Interviewer: A tryptophan on a helix is the landmark of this site on an HMG box domain-containing protein from Rhizopus. The binder is a nanobody, numbered sequentially along its chain.

The target, possibly one domain of the protein: MKTSTRSRSDASKIPRPMNSFMIYRLEKQREIVKECPGANHRDISKIIAKWWKEMSEEEKQSYRTKALMARHEHSQR

The starting nanobody: EVQLQASGGGFVQPGGSLRLSCAASGATGNVVVSGWFRQAPGKEREFVSAILGGEGDRHYYADSVKGRFTISRDNSKNTVYLQMNSLRAEDTATYYCAWLFPRSGSKLTVYWGQGTQVTVSS

Backbone model:
Amino acid sequence: MKTSTRSRSDASKIPRPMNSFMIYRLEKQREIVKECPGANHRDISKIIAKWWKEMSEEEKQSYRTKALMARHEHSQR
Amino acid sequence: EVQLQASGGGFVQPGGSLRLSCAASGATGNVVVSGWFRQAPGKEREFVSAILGGEGDRHYYADSVKGRFTISRDNSKNTVYLQMNSLRAEDTATYYCAWLFPRSGSKLTVYWGQGTQVTVSS
């Protein structure tokens, strides 16, 4: 029940690169927390998820580019 | 663009109360964070309190002010308030209001007021 219930794949996995939404969420969470330290991260995430859903494809493209760069760096390891 | 005017500071004895106001002009759309920071001489600026979101607001407080300070906002006046009760000498500082506000695309911009002095002394 200690670590014996843990999957062997967990110990060998390299962290996946962030997708475009994860990059956006981390960026906006950092900006919000600067001005609202201690804010519940779940409350912040709800706001950010709504913004992402409402964003234009043009606005999302910069984050897709960042995600592509993160995948490229990951594949270069 | 967005301009913030903070007021309501002053001199007060320990145990006293003050109410700070921060009015925003030129604001459009929904504010993300509206709140208060303070800075005493020789110290770094520290968080005091903030409201996250517009409707269904969530209120946050630094541990040092919980139970003594209350933040509120009047959307019809674009004004955030800080009611400060049971004031202590360590609350002496310049209080700055800050608004985190969407501008264009996904960009968030913080705006700061000029500050208002709060002095708590016997």

How do they meet?

Designer: All structures and outcomes here are computed, not measured, and may be mistaken. The target's tryptophan, W51, touches binder V32 in CDR1 and L108 in CDR3. Binder V33, F37, L100 and V110 gather around target E35, while L52, R58 and Y60 meet target D43.

Interviewer: What comes of R to K at position 58 with V to S at position 110?

Designer: This design ranks better than the start and becomes the reference, the design that further mutations build on and are compared with. In CDR2, K58 still touches target D43, without the arginine's salt bridge. In CDR3, S110 hydrogen bonds to target E35, where valine only rested against it. Binder S106 loses its hydrogen bond to target Y63. A hydroxyl plausibly suits the glutamate, but neither mutation can be credited alone.

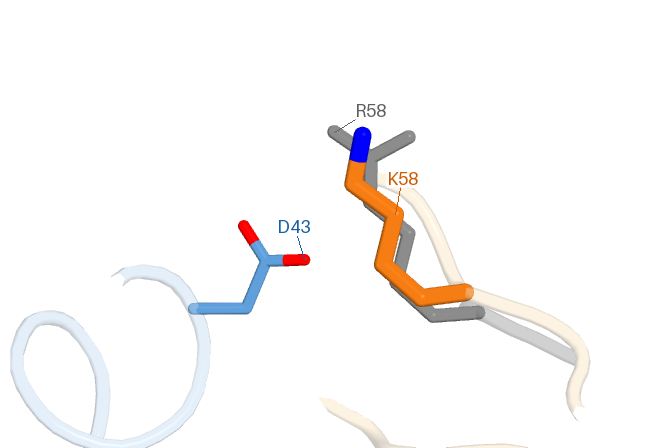
R to K at position 58 beside target D43, with the old side chain gray, the new one orange and the target blue. These views use one predicted model apiece and draw its polar contacts as dashes; a bond that most other predictions lack is treated as absent in the text.

Interviewer: And K to R at position 107 with S to D at position 110?

Designer: It scores far below the reference. Binder K107 only grazes target K28, and S110 bonds to target E35; the mutant has no reliable placement. An aspartate beside that glutamate may be repelled, though the two mutations cannot be separated.

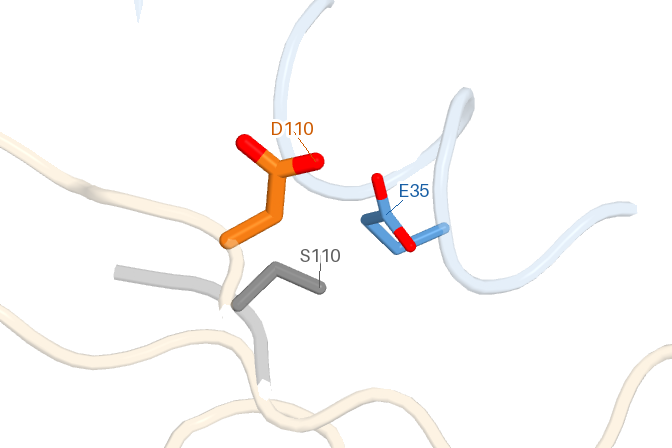
S to D at position 110, with target E35.

Interviewer: How about S to N at position 104 and L to M at position 108?

Designer: That is a much poorer predicted binder. N104 brushes target W51 as well as E59, which the serine also skims. M108 keeps the leucine's neighbours, target K28, E31 and W51. Such similar contacts do not explain the drop.

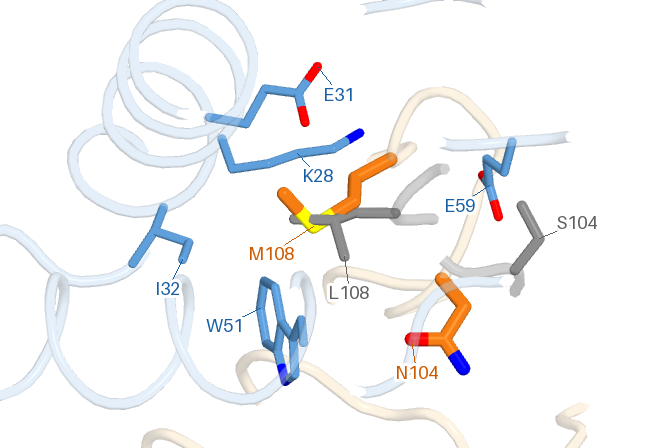
L to M at position 108 and S to N at position 104, near target K28, E31, W51 and E59.

Interviewer: What about L to R at position 100 with S to I at position 104?

Designer: The pair is predicted to be strongly deleterious. Binder L100 lies against target I32 and E35, S104 hardly reaches target E59, and the mutant has no dependable pose. Arginine might seem a partner for E35, but its charge may sit badly against the nonpolar I32.

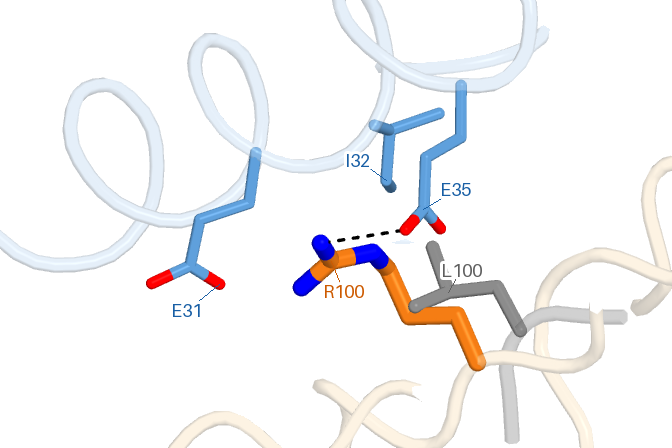
L to R at position 100, with target E31, I32 and E35.

Interviewer: Take K to I at position 58 and S to T at position 110.

Designer: The design ranks far worse. I58 touches target I47 in addition to D43, and T110 keeps the hydrogen bond to target E35 while pressing against it. Elsewhere, the backbone of binder G105 loses its hydrogen bond to target E59. That loss may matter, since the local contacts suggest no penalty.

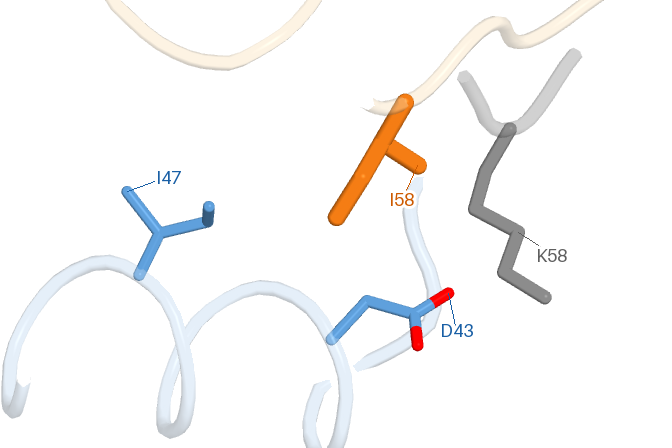
K to I at position 58, with target D43 and I47.

Interviewer: What happens with A to L at position 98 and L to I at position 108?

Designer: By the score, it is far inferior. L98 rests on target E35, which alanine scarcely reaches, and I108 retains target K28, E31 and W51. However, binder V33 loses contact with E35, S110 loses its hydrogen bond there, and A50 leaves target C36. The larger residue at 98 may crowd its neighbours away.

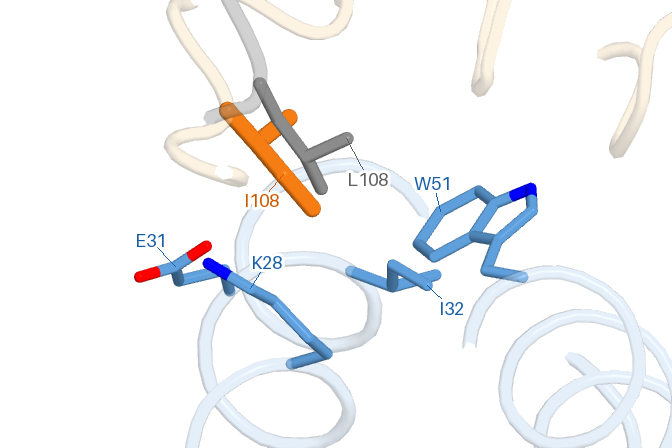
L to I at position 108, with target K28, E31, I32 and W51.

Interviewer: And L to I at position 100 alone?

Designer: This scores far below the reference. Leucine's contacts with target I32 and E35 give way to an uncertain pose. Isoleucine has the same size and similar hydrophobicity but branches closer to the backbone, so the position appears sensitive to shape.

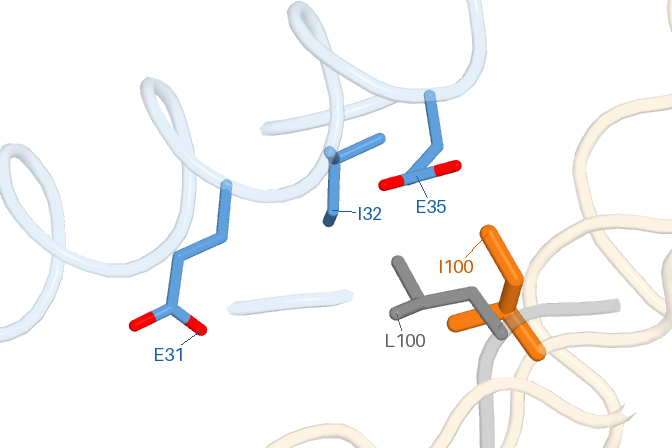
L to I at position 100, with target E31, I32 and E35.

Interviewer: How does V to F at position 33 fare?

Designer: It is a far poorer predicted binder. The valine fits against target E35 and C36, where a helix gives way to a loop. With phenylalanine, the nanobody cannot be placed with confidence, perhaps because the ring lacks room.

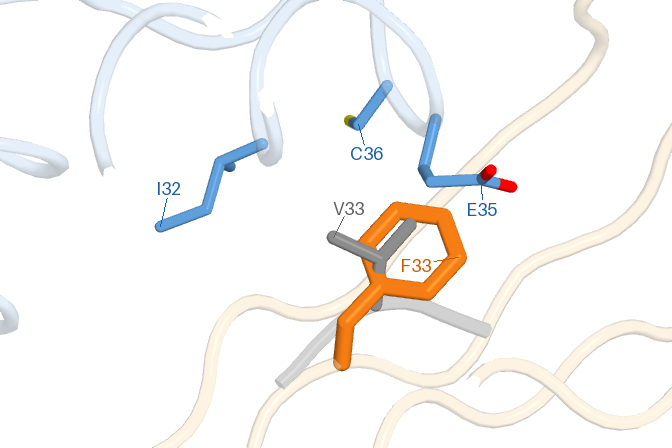
V to F at position 33, with target I32, E35 and C36.

Interviewer: What about L to H at position 108?

Designer: That is predicted to be highly deleterious. Leucine lies against target K28, E31 and W51, and the histidine design has no trustworthy pose. The tryptophan ring and the carbon stretches of those charged side chains may prefer leucine's nonpolar shape to a flat, polar ring.

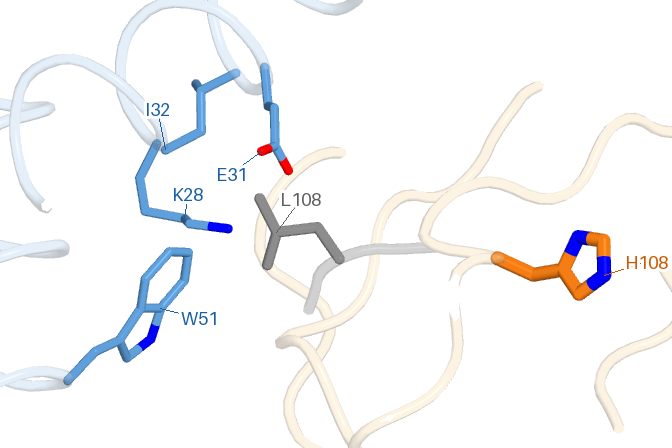
L to H at position 108, overlaid on the reference pose, with target K28, E31, I32 and W51.

Interviewer: Consider L to I at position 52 with S to L at position 106.

Designer: Together they rank far worse. In the reference, L52 touches target D43 and I47, and S106 has a backbone hydrogen bond with target K28. The mutant's position is unresolved, so contacts cannot tell us which mutation is responsible.

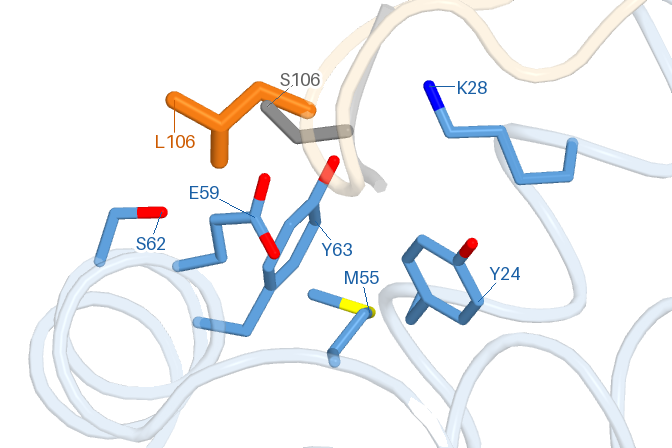
S to L at position 106, near target Y24, K28, M55, E59 and Y63.

Interviewer: And V to W at position 32?

Designer: It is much inferior by the score. Valine touches target I32 and W51; tryptophan keeps W51 but trades I32 for I47 and K50. Binder F47, L52 and Y60 gain contacts with target C36, A39 and N40, respectively, while binder V33 loses target E35 and C36, and A50 also loses C36. The large ring seems to shift the nanobody's seating.

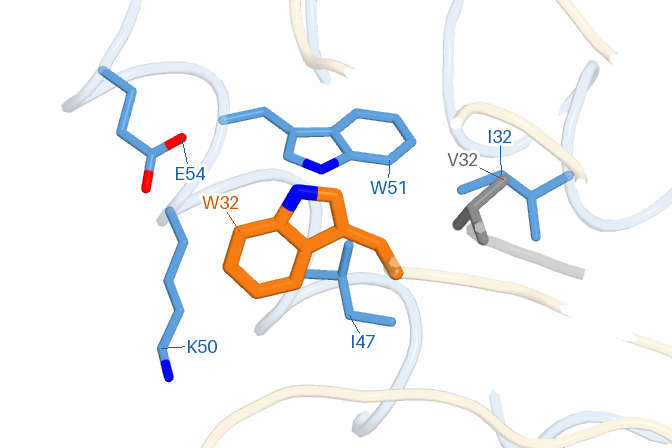
V to W at position 32, with target I32, I47, K50 and W51.

Interviewer: What of L to H at position 52 with L to Y at position 100?

Designer: This design scores far below the reference. L52 ordinarily meets target D43 and I47, and L100 meets target I32 and E35, but no convincing arrangement emerges for the mutant. Rings bearing polar groups may fit one or both spots poorly.

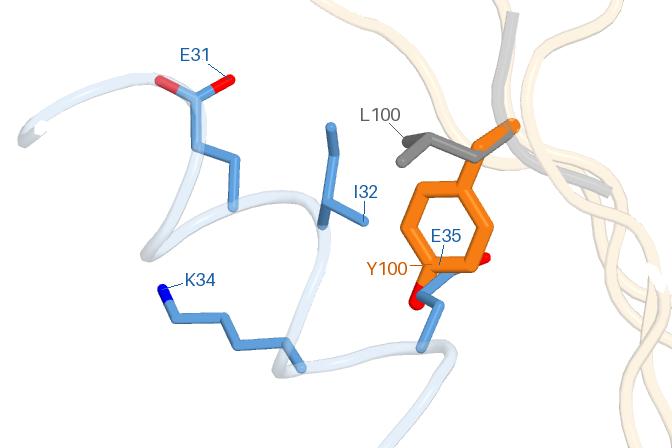
L to Y at position 100, overlaid on the reference pose, with target E31, I32, K34 and E35.

Interviewer: And L to Y at position 52 by itself?

Designer: The result is a much poorer predicted binder. Leucine's fit against target D43 and I47 is replaced by no settled pose. Tyrosine's shape or hydroxyl may be unwelcome there, though there are no new contacts to judge by.

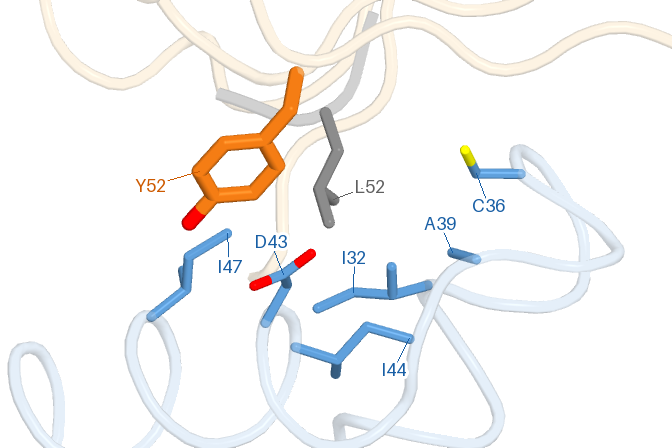
L to Y at position 52, overlaid on the reference pose, near target D43, I44 and I47.

Interviewer: How about G to L at position 54?

Designer: It ranks worse. This CDR2 glycine just skims target I47, and leucine finds no consistent partner. The loop may need glycine's backbone freedom; the contacts themselves say little.

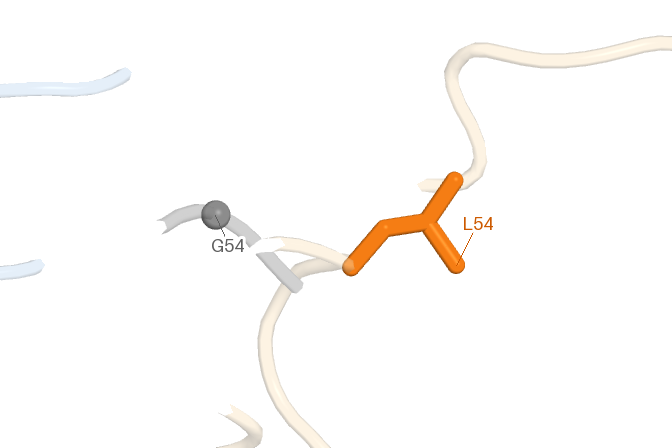
G to L at position 54, with the old binder overlaid on the new pose and no target residue near enough to draw.

Interviewer: What does P to R at position 102 do?

Designer: It is predicted to be beneficial, and this design becomes the reference. The CDR3 proline has no lasting contact with the target. Arginine lies against target W51 and forms a salt bridge with target E54. Its long side chain and flat, positive tip appear to suit an aromatic ring beside an acid.

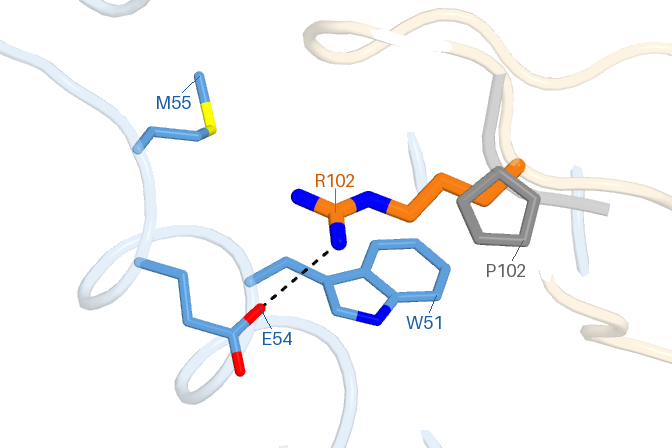
P to R at position 102, with target W51, E54 and M55.

Interviewer: And L to W at position 52?

Designer: That scores below the new reference. Leucine here touches target D43, I44 and I47; tryptophan exchanges I47 for target I32. Binder V33 loses its contact with target E35, and S110 its hydrogen bond. Tryptophan keeps a pose where the smaller tyrosine does not, so the preference for leucine probably involves shape and not simply size.

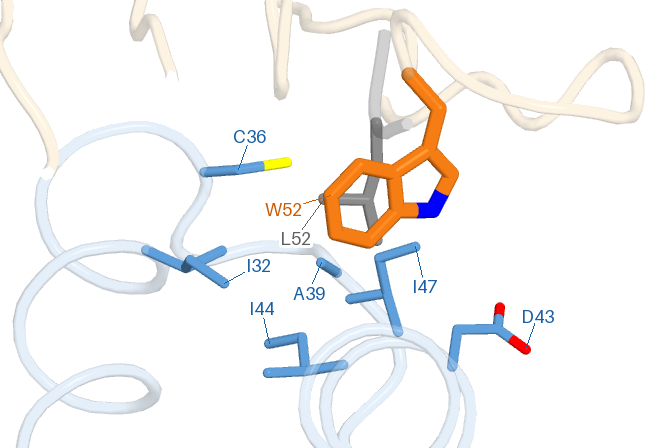
L to W at position 52, near target I32, D43, I44 and I47.

Interviewer: What about A to V at position 50 with R to Q at position 102?

Designer: The design is inferior by the score. V50 touches target C36, as alanine does. Q102 stays against target W51 and hydrogen bonds to it, but the salt bridge to target E54 disappears. Binder F37, F47 and L52 gain contacts with target P37, G38 and C36, respectively, while Y60 loses C36. The missing charge is a plausible cause, though V50 may contribute.

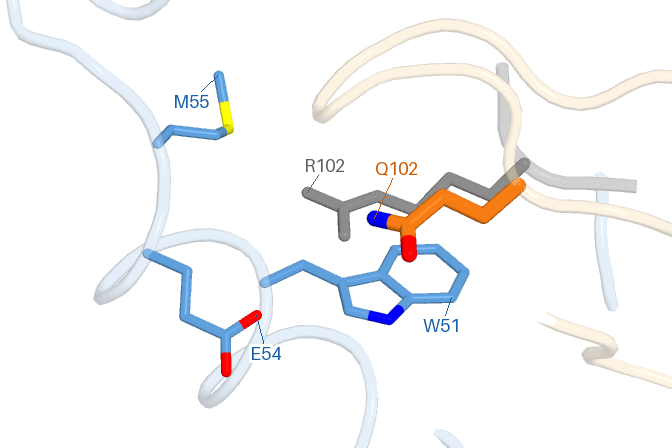
R to Q at position 102, with target W51, E54 and M55.

Interviewer: Which design ranks best overall?

Designer: The one carrying R to K at position 58, P to R at position 102 and V to S at position 110. It is a far better predicted binder than the start, and its interface is modelled with confidence.

Its sequence: EVQLQASGGGFVQPGGSLRLSCAASGATGNVVVSGWFRQAPGKEREFVSAILGGEGDKHYYADSVKGRFTISRDNSKNTVYLQMNSLRAEDTATYYCAWLFRRSGSKLTSYWGQGTQVTVSS

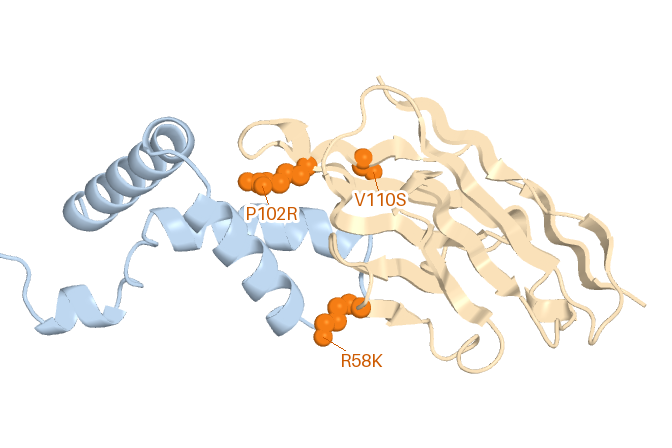
The final complex, with the target pale blue, the binder pale orange and the side chains that differ from the start as orange spheres.

Interviewer: So what does this target want from a binder?

Designer: The predictions favor a closely fitted aliphatic core: binder L100 against target I32 and E35, L108 against target K28, E31 and W51, and L52 against target D43, I44 and I47, with compact valines at binder positions 32 and 33. Framework F37, F47 and Y60 cover target E35 and the following loop, with Y60 hydrogen bonding to target D43. Binder G105 and S106 add backbone hydrogen bonds with target E59 and K28.

Around that core, they favor arginine at 102 to reach target W51 and E54, the only gain traced to a single mutation. Serine at 110, bonding to target E35, and lysine at 58, beside target D43, are supported as a pair. They disfavor the aromatic replacements seen at 32, 33, 52 and 108, even isoleucine at 100, and leucine in place of the glycine at 54. Extra contacts do not seem to pay when they disturb the fit around target E35 and C36.